# Shaping an antibody against an Imm33-like protein

A tryptophan sits on one strand of this site, in the company of several phenylalanines, a lysine and a few acidic loop residues. The site belongs to our target, an Imm33-like domain-containing protein from Chromobacterium.

Target sequence: MQNSQEQIEICQKYSSEIIAPDDGEMIAIALETIGQLPIRGIRTFKQDGDNISWFFYCGDFSEAPDFFKPMHLSHLNEYLPEVMKYLCLEPGYKFMVDPYGFEDVWKEI

The binder was an antibody Fv, and its starting version could not be placed reliably on the target.

Starting sequences: VH: QVQLVQSGAEVKKPGASVKVSCKASGYIFLAGSIHWVRQAPGQGLEWMGYILLIEDEIKYNEKFKGKATMTSDTSASTAYMELSSLRSDDTAVYYCARRESKRRLFAYWGQGTTVTVSS VL: DIVMTQSPSTLSASVGDRVTITCKASQSISNELAWYQQKPGKAPKLLISDASTLESGVPSRFSGSGSGTEFTLTISSLQPDDFATYFCQQYYSKTVTFGQGTKLEIK

This is the structural model for those sequences.
Amino acid sequence: MQNSQEQIEICQKYSSEIIAPDDGEMIAIALETIGQLPIRGIRTFKQDGDNISWFFYCGDFSEAPDFFKPMHLSHLNEYLPEVMKYLCLEPGYKFMVDPYGFEDVWKEI
Amino acid sequence: QVQLVQSGAEVKKPGASVKVSCKASGYIFLAGSIHWVRQAPGQGLEWMGYILLIEDEIKYNEKFKGKATMTSDTSASTAYMELSSLRSDDTAVYYCARRESKRRLFAYWGQGTTVTVSS
Amino acid sequence: DIVMTQSPSTLSASVGDRVTITCKASQSISNELAWYQQKPGKAPKLLISDASTLESGVPSRFSGSGSGTEFTLTISSLQPDDFATYFCQQYYSKTVTFGQGTKLEIK
């Protein structure tokens, strides 16, 4: 993760602590939804024995057991470059974005 | 694989409240809905509603709206159901259940929590 | 809400009997019906999904049939382990509902 200036600005804009993902962290991504809108991200606390805090999907959610695929964070930019600026939002944050300027970022209370 | 472990039995007086917990394991807690189902003594099953964190979605069966409050703690992988203003007819076994991914039917159930409301 | 009505409410039978339990929906639910078995003090166990599909590990003496508004659960040769209460459940609508139950008792 070479450039974090935009990540810092997003955290400041939305009053988040700046919490970078761990080195070697995994993410969960619904690959079959890529191309749908809006793009959604959810950051949560890691579950026991788990190395995932970020979840990404596009369009509608599904409870299908294979909806989310684990992926190394290092590959995320290849699939969803639009989400990279949000990665330092602290656990509890969610966002929705589209390529046309829509952005909604909030913290789950 | 999927396991749901509920808190222990509770005995309460009318007017009190109770909070039942359901600790989940074996799946991505954020991404799976937790349903609550009650069974009064000698009676059938009543669906109470669900909580689904990833969608910020809580749905109550209208019968239980105002009686039940569903919450969760993602860091503990635990769902909660609080019953308020308890009455004797709230005496029941309360189950948490995990729906199947594609169909709203329940393959995984907690062991049940008996709540007894007596004067 | 879709009302699920089971009959009979109580059924007395002997080991080896063929028993049939009926579930009727207040509107068409296609094949979106499940059957559960519940023994005293235990959570329900899913037996059948999609009206007729046996869940893994369920004995082949259990079978389900029907579509639309009328459904049946059949036990072809009743065993001692089968004395329990049976519930149907529809999942056609987002508000799931259960039948009131059929208690299967030893004669």
């Amino acid at each position: 993760m070479q450039n974090s200036q935009e990540q810092i600005e997003i955290c400041q804009k939305y009053s988040s602590e700046i919490i970078a993902p761990d080195d070697g962290e995994m993410i969960a991504i619904a690959l079959e939804t890529i191309g749908q809108l809006p793009i959604r991200g959810i950051r949560t606390f890691k579950q026991d024995g788990d190395n995932i805090s970020w979840f990404f999907y596009c369009g509608d959610f599904s409870e299908a057991p294979d909806f989310f695929k684990p992926m190394h964070l290092s590959h995320l930019n290849e699939y969803l470059p639009e989400v990279m600026k949000y990665l330092c939002l602290e656990p509890g944050y969610k966002f929705m974005v589209d390529p046309y300027g829509f952005e909604d970022v909030w913290k789950e209370i | 694989q999927v396991q749901l472990v509920q808190s222990g039995a509770e005995v309460k007086k009318p007017g009190a409240s109770v909070k039942v917990s359901c600790k989940a394991s074996g799946y991505i807690f954020l991404a799976g809905s937790i349903h609550w189902v009650r069974q009064a003594p000698g009676q059938g099953l009543e669906w109470m509603g669900y909580i689904l964190l990833i969608e910020d979605e809580i749905k109550y069966n209208e019968k239980f709206k105002g009686k039940a409050t569903m919450t969760s703690d993602t860091s503990a992988s635990t769902a909660y159901m609080e019953l308020s203003s308890l009455r004797s007819d709230d005496t029941a076994v309360y189950y948490c259940a995990r729906r199947e991914s594609k169909r709203r039917l329940f393959a995984y159930w907690g062991q049940g929590t008996t709540v007894t409301v007596s004067s | 809400d879709i009302v699920m009505t089971q009959s009979p409410s109580t059924l007395s039978a002997s080991v080896g009997d063929r028993v049939t339990i009926t579930c009727k929906a207040s509107q068409s639910i296609s094949n979106e019906l499940a059957w559960y078995q519940q023994k005293p003090g235990k959570a329900p166990k899913l037996l059948i999904s999609d009206a007729s599909t046996l869940e893994s590990g369920v004995p082949s003496r259990f079978s389900g049939s029907g579509s639309g508004t009328e459904f049946t659960l059949t036990i072809s040769s009743l065993q001692p382990d089968d004395f329990a209460t049976y519930f149907c459940q529809q999942y056609y609508s987002k508000t799931v509902t259960f039948g009131q139950g059929t208690k299967l008792e030893i004669k």

All structures and outcomes here come from computation, not measurement. A script chose the changes, applying each set to the incumbent, the best design so far. Binder residues carry H: or L: for the heavy or light chain, and target residues have no prefix. Numbering runs sequentially along each chain.

## 1. H:F29Q and H:I54Y

The first variant replaced H:Phe29 in CDR-H1 and H:Ile54 in CDR-H2, neither of which had assignable contacts. Swapped into the starting design, these changes impaired predicted binding and were dropped. The variant had no reliable pose either, leaving the cause unclear.

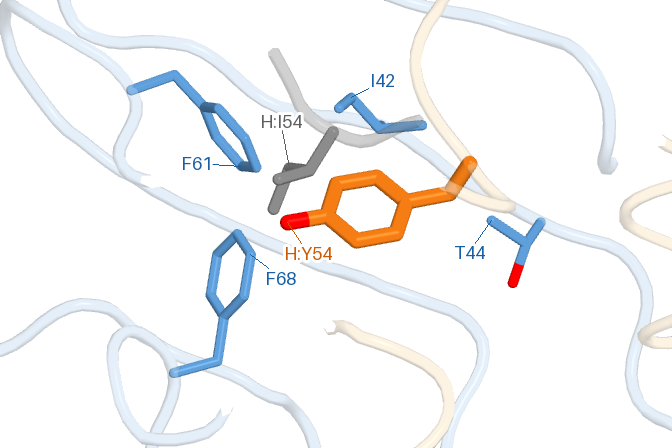
H:I54Y near target Ile42, Thr44, Phe61 and Phe68 (blue), with the old side chain (gray) overlaid on the pose of the new one (orange). The close-ups each come from a single predicted structure, whose polar contacts are dashed; some don't hold up in repeat predictions, and the text doesn't count them.

## 2. H:L53P and H:S101G

H:Leu53 in CDR-H2 and H:Ser101 in CDR-H3 likewise had no known partners. Were the binder to take on proline and glycine there, the expected result would be improved binding, so this variant became the incumbent.

A credible pose emerged. The H:Pro53 backbone hydrogen-bonded to Lys94, while H:Gly101 grazed Glu63. Proline restricts a backbone and glycine frees it, so either may have helped a loop find a suitable shape.

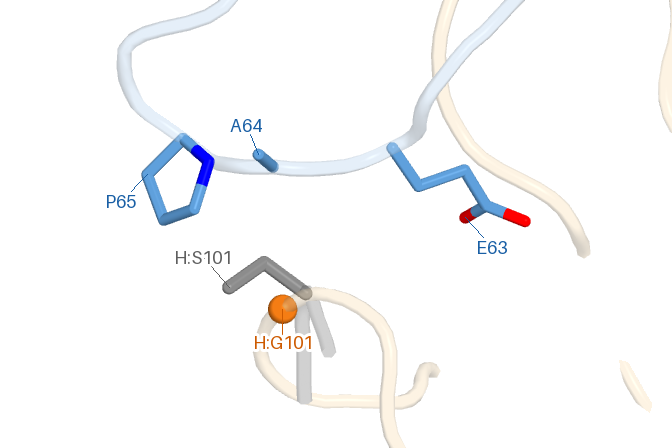
H:S101G beside target Glu63, Ala64 and Pro65.

## 3. H:A31V and H:I54Q

H:Ala31 in CDR-H1 rested against Phe61 and Phe68, and H:Ile54 nestled among Ile42, Tyr57, Phe61 and Phe68. The modelled interface after these changes was far less stable, and the incumbent stayed.

The pose became uncertain. Glutamine probably suited this hydrophobic patch poorly, and valine may have crowded the rings, but their effects were not separated.

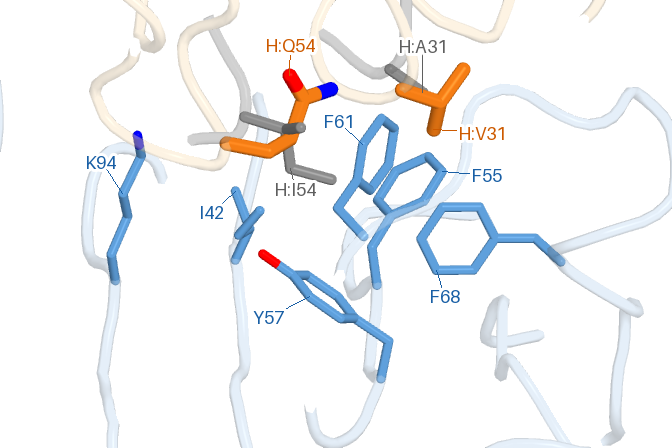
H:I54Q and H:A31V among target residues including Ile42, Tyr57, Phe61 and Phe68.

## 4. H:I28L and H:S33G

In CDR-H1, H:Ile28 leaned on Phe55, while H:Ser33 hydrogen-bonded to Glu63 through both backbone and side chain. All told, the variant was predicted to bind far more weakly and was discarded.

No dependable pose remained. Losing the serine hydroxyl that met Glu63 is a plausible cause, although leucine's different branching could also have mattered.

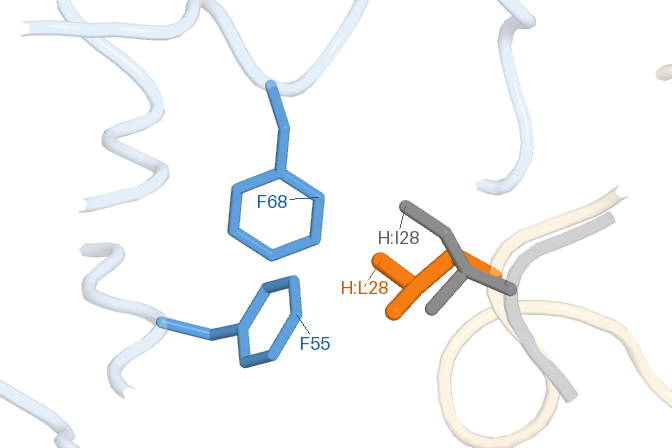
H:I28L with target Phe55 and Phe68.

## 5. H:G101H

Histidine replaced H:Gly101, which only brushed Glu63. In this variant, predicted recognition of the target was essentially intact, and with no clear gain, glycine stayed.

The histidine lay against Glu63, Ala64 and Pro65. There was apparently room for a large side chain here, but little reward for filling it.

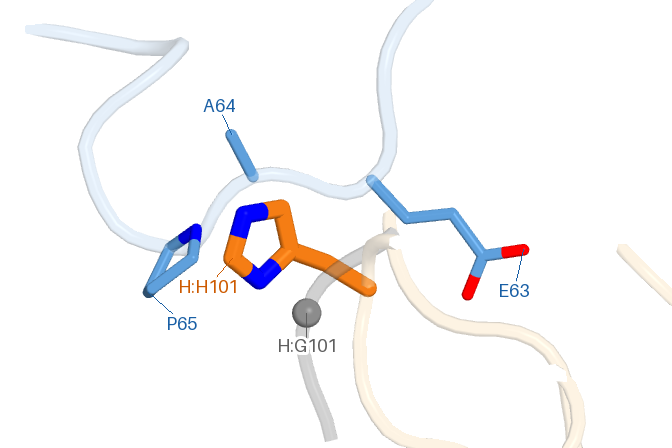
H:G101H beside target Glu63, Ala64 and Pro65.

## 6. H:L30V and H:G101N

H:Leu30 in CDR-H1 sat against Ile42, Thr44 and Phe55, and H:Gly101 skimmed Glu63. Swapped into the incumbent, valine and asparagine impaired computed binding, and neither was kept.

The binder could no longer be placed with confidence. Since position 101 had tolerated histidine, suspicion fell on valine, perhaps too short to span leucine's partners.

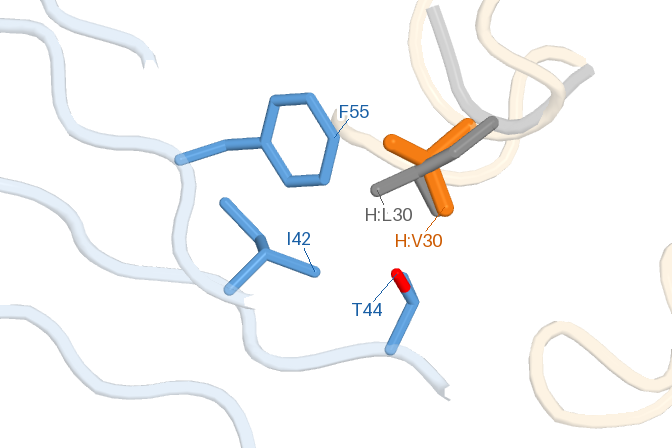
H:L30V with target Ile42, Thr44 and Phe55.

## 7. H:I28F and H:L30I

H:Ile28 and H:Leu30 shared Phe55, with the leucine also touching Ile42 and Thr44. Were the binder to adopt both changes, the predicted result would be better binding. They were carried forward.

H:Phe28 reached Ala28, Ile52, Phe55 and Phe68 of the target, while H:Ile30 kept leucine's partners. Elsewhere, the H:Phe29 backbone bonded to Gln47 and H:Leu52 met Glu63, though H:Pro53 lost its bond to Lys94. The ring's broader hydrophobic coverage seemed the likeliest benefit, but it was not tested alone.

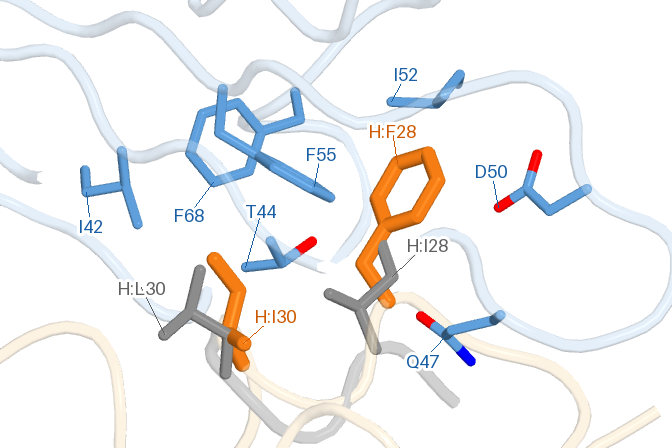
H:I28F and H:L30I among target residues including Ile42, Thr44, Ile52, Phe55 and Phe68.

## 8. H:F28T and H:I30L

Threonine replaced the ring spanning target Ala28, Ile52, Phe55 and Phe68, and H:Ile30, on Ile42, Thr44 and Phe55, reverted to leucine. The interface afterward was predicted to be less stable, so the incumbent held.

H:Thr28 touched only Phe55, whereas position 30 kept its partners. The H:Phe29 bond to Gln47 disappeared and the H:Pro53 bond to Lys94 returned. A small polar residue probably could not replace the ring's hydrophobic surface.

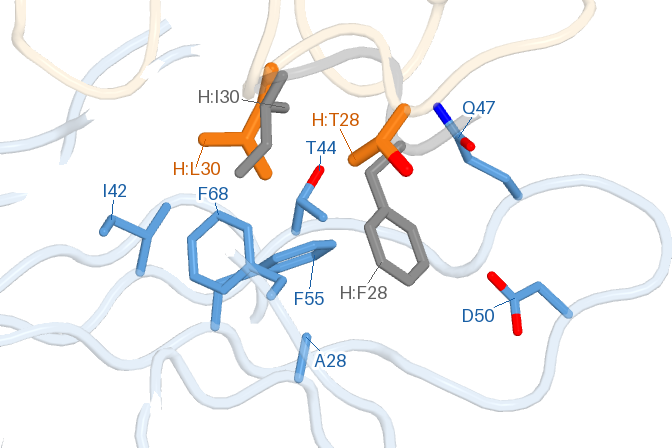
H:F28T and H:I30L among target residues including Ala28, Ile42, Thr44, Phe55 and Phe68.

## 9. H:Y27N and H:L52W

H:Tyr27 in CDR-H1 made a backbone hydrogen bond to Gln47, and H:Leu52 in CDR-H2 pressed against Phe61 and Glu63. All told, this variant bound far more weakly in the model and was set aside.

Its pose was unresolved. Tryptophan may have been too bulky beside Phe61, or removing tyrosine may have unsettled CDR-H1.

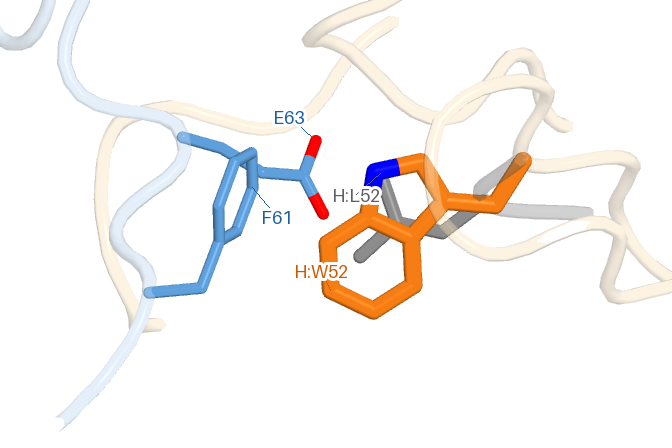
H:L52W with target Phe61 and Glu63.

## 10. H:G32R and H:K102D

H:Gly32 in CDR-H1 grazed Glu63, while H:Lys102 in CDR-H3 had no consistent partner. In this variant, predicted recognition was better, making it the incumbent.

H:Asp102 hydrogen-bonded to the backbone of Glu63 and Ala64, while H:Arg32 only brushed Glu63 and Pro65. A carboxylate can accept bonds from backbone amides as lysine cannot, which may explain part of the gain. CDR-H2 also gained contacts with Lys94 and Trp106, while CDR-H1 gave up some with Gln47, Phe61 and Phe68.

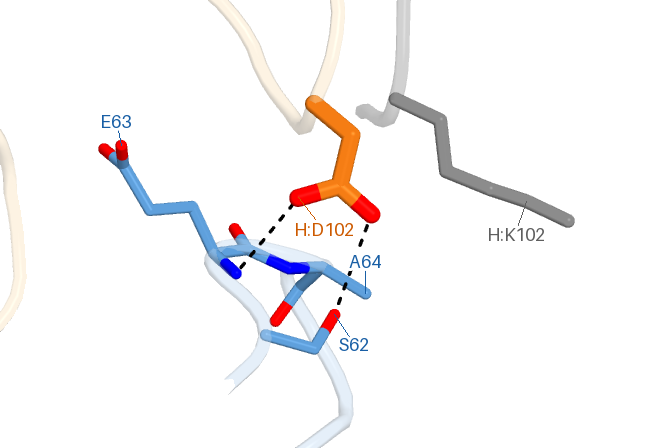
H:K102D beside target Ser62, Glu63 and Ala64.

## 11. H:R103L

H:Arg103 in CDR-H3 made no lasting contact with the target. Swapped into the incumbent, leucine severely impaired predicted binding, so arginine stayed.

The variant lacked a trustworthy pose, which direct contacts did not explain. Arginine might have supported the loop's shape.

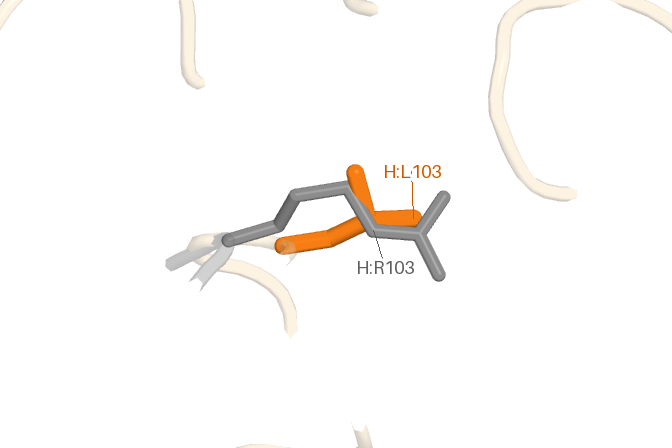
H:R103L overlaid on the earlier design's pose, with no target residue close enough to draw.

## 12. H:A107D

H:Ala107, further along CDR-H3, also lacked a regular target partner. With aspartate in its place, the computed result was an improvement in binding, and the change was kept.

The aspartate found no partner either, so its effect was presumably indirect. The H:Tyr27 backbone bonded to Gln47 and H:Phe28 regained target Ala28 and Phe68, while CDR-H2 lost its recently gained contacts with Lys94 and Trp106.

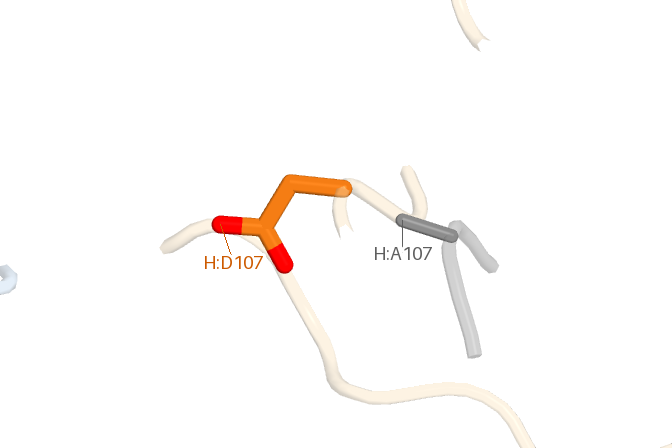
H:A107D, with no target residue near enough to show.

## 13. H:Y27A and H:L52I

H:Tyr27 held Gln47 through its backbone, and H:Leu52 touched Phe61 and Glu63. After these changes the modelled interface was much less stable, and both were dropped.

H:Ala27 lost steady contact, H:Ile52 reached only Phe61, and a bond from H:Asp102 to Ser62 vanished, though H:Ala31 regained Phe61. Tyrosine may have positioned its backbone, or leucine's shape may have mattered. These positions only ever changed together.

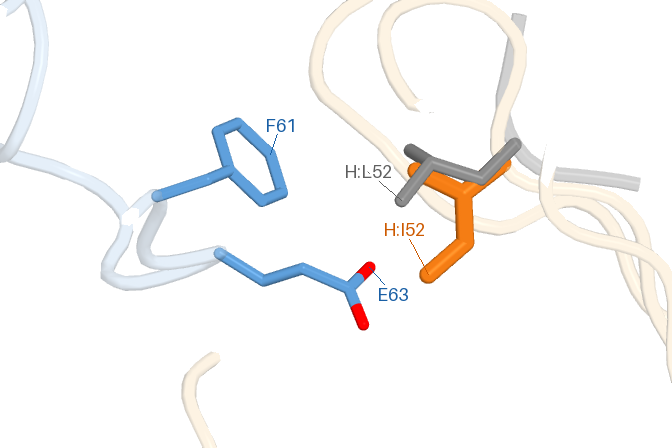
H:L52I with target Phe61 and Glu63.

## 14. H:D56N and H:E100M

H:Asp56 in CDR-H2 formed a salt bridge with Lys94 while lying against the like-charged Glu108. H:Glu100 in CDR-H3 just reached Pro65. All told, the variant neutralizing both was predicted to bind far more weakly and was rejected.

No convincing pose survived. Losing the salt bridge may have outweighed any relief from repulsion, though the glutamate's removal could have contributed as well.

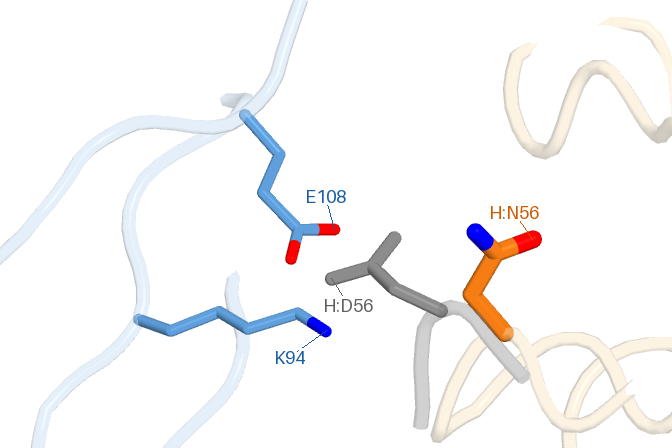
H:D56N with target Lys94 and Glu108.

## 15. H:F29Y and H:G101A

The H:Phe29 backbone bonded to Gln47, and H:Gly101 lightly touched Glu63, Ala64 and Pro65. In this variant, computed recognition was far poorer, leaving the incumbent in place.

H:Tyr29 had no stable contact, while H:Ala101 rested on Ala64 and Pro65. H:Arg32 gained a salt bridge with Glu63, but H:Phe28 lost target Ala28 and H:Asp102 lost its Ser62 bond. Because histidine had fitted at 101, simple crowding there seemed less likely than tyrosine disturbing CDR-H1.

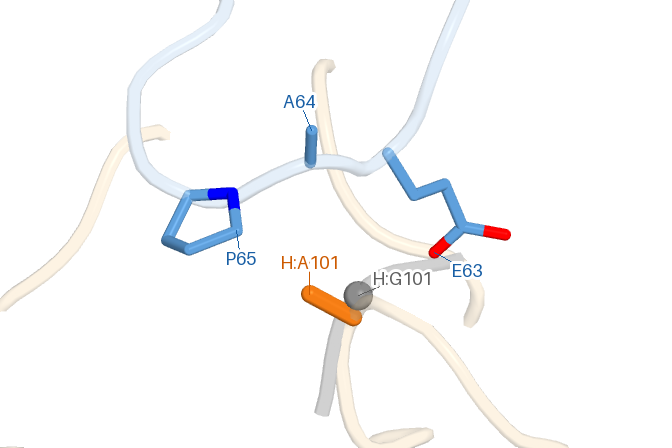
H:G101A beside target Glu63, Ala64 and Pro65.

## 16. H:R104N and L:E32N

Neither H:Arg104 in CDR-H3 nor L:Glu32 in CDR-L1 consistently touched the target. Swapped into the incumbent, the two asparagines boosted predicted binding and were retained.

Neither made steady contact. However, H:Pro53 bonded to Lys94 again, and H:Asp56 settled against Lys94 and bonded to Trp106. Meanwhile H:Phe28 let go of target Ala28 and Phe68, and H:Arg32 of Pro65. The pair may have shifted how the loops sat.

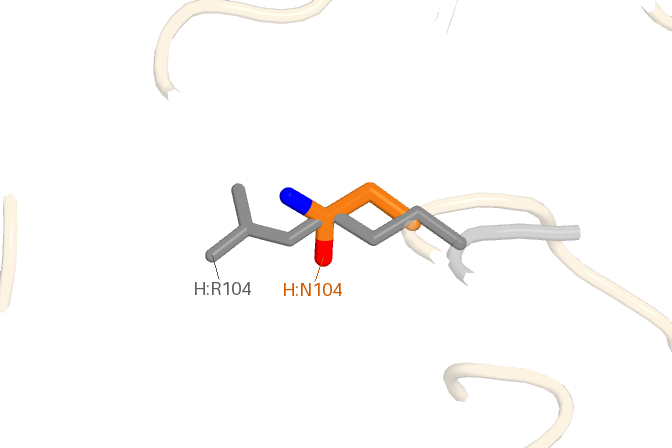
H:R104N, with no target residue within drawing range.

## 17. H:F28I and H:R32A

H:Phe28 lay against Ile52 and Phe55, and H:Arg32 hydrogen-bonded to the Glu63 backbone. Were the binder to take on these smaller residues, the expected result would be a large loss of binding. They were not adopted.

H:Ile28 kept only Phe55, and H:Ala32 scarcely reached Glu63. Framework residue H:Thr74 lost Glu108, and H:Asp102 came close to the negative charge of Glu63. Reduced packing and poorer charge balance could both have contributed.

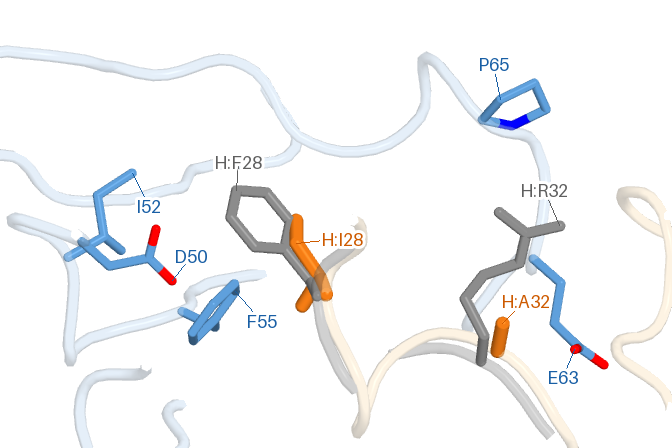
H:F28I and H:R32A with target Asp50, Ile52, Phe55, Glu63 and Pro65.

## 18. H:E100K

This change reversed the charge of H:Glu100, which by now had no persistent target contact. The resulting interface was predicted to be far less stable, so glutamate stayed.

Lysine found no partner. H:Asp102 gained a bond to the Ala64 backbone, but H:Asp56 lost its Lys94 packing and Trp106 bond, and H:Thr74 its Glu108 bond. The reversal may have disturbed the arginine-bearing CDR-H3, with effects spreading across the interface.

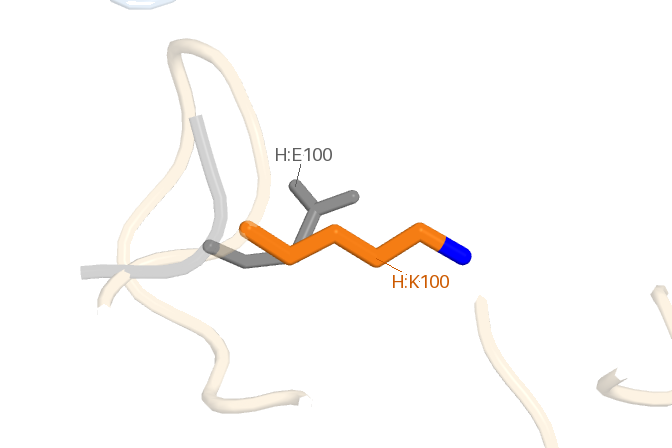
H:E100K, with no target residue close enough to appear.

## The resulting design

Variant 16 was the best overall, with a confidently modelled interface and far better predicted binding than the start. It carried H:I28F, H:L30I, H:G32R, H:L53P, H:S101G, H:K102D, H:R104N, H:A107D and L:E32N.

Final sequences: VH: QVQLVQSGAEVKKPGASVKVSCKASGYFFIARSIHWVRQAPGQGLEWMGYILPIEDEIKYNEKFKGKATMTSDTSASTAYMELSSLRSDDTAVYYCARREGDRNLFDYWGQGTTVTVSS VL: DIVMTQSPSTLSASVGDRVTITCKASQSISNNLAWYQQKPGKAPKLLISDASTLESGVPSRFSGSGSGTEFTLTISSLQPDDFATYFCQQYYSKTVTFGQGTKLEIK

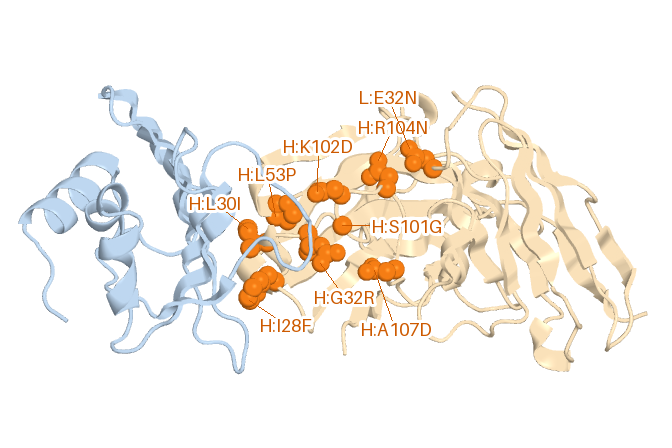
The final complex, with the target pale blue, the binder pale orange and side chains that differ from the start as orange spheres.

## What this target wants

The predictions favored hydrophobic heavy-chain residues over the target's aromatic patch: a ring at H:28 for Ile52 and Phe55, isoleucine at H:30 for Ile42, Thr44 and Phe55, and isoleucine at H:54 among Ile42, Tyr57, Phe61 and Phe68. Small H:Ala31 and aliphatic H:Leu52 completed the cover.

They also favored polar partners for the Glu63 loop, with hydrogen bonds from H:Arg32, H:Ser33 and H:Asp102 and a salt bridge from H:Arg99. Acidic H:Asp56 served both Lys94 and Trp106, H:Glu55 bonded to Tyr57, and framework residues H:Thr74, H:Ser75 and H:Ser77 reached Glu108, Phe45 and Gln47.

Paired changes argued, less directly than single ones, against shrinking H:28 or H:30, making H:54 polar, reshaping H:52, replacing the aromatics at H:27 and H:29, or removing the H:33 hydroxyl or H:56 charge. The clearest changes to avoid were H:R103L and H:E100K, each of which sharply weakened predicted binding on its own, from a position with no steady hold on the target.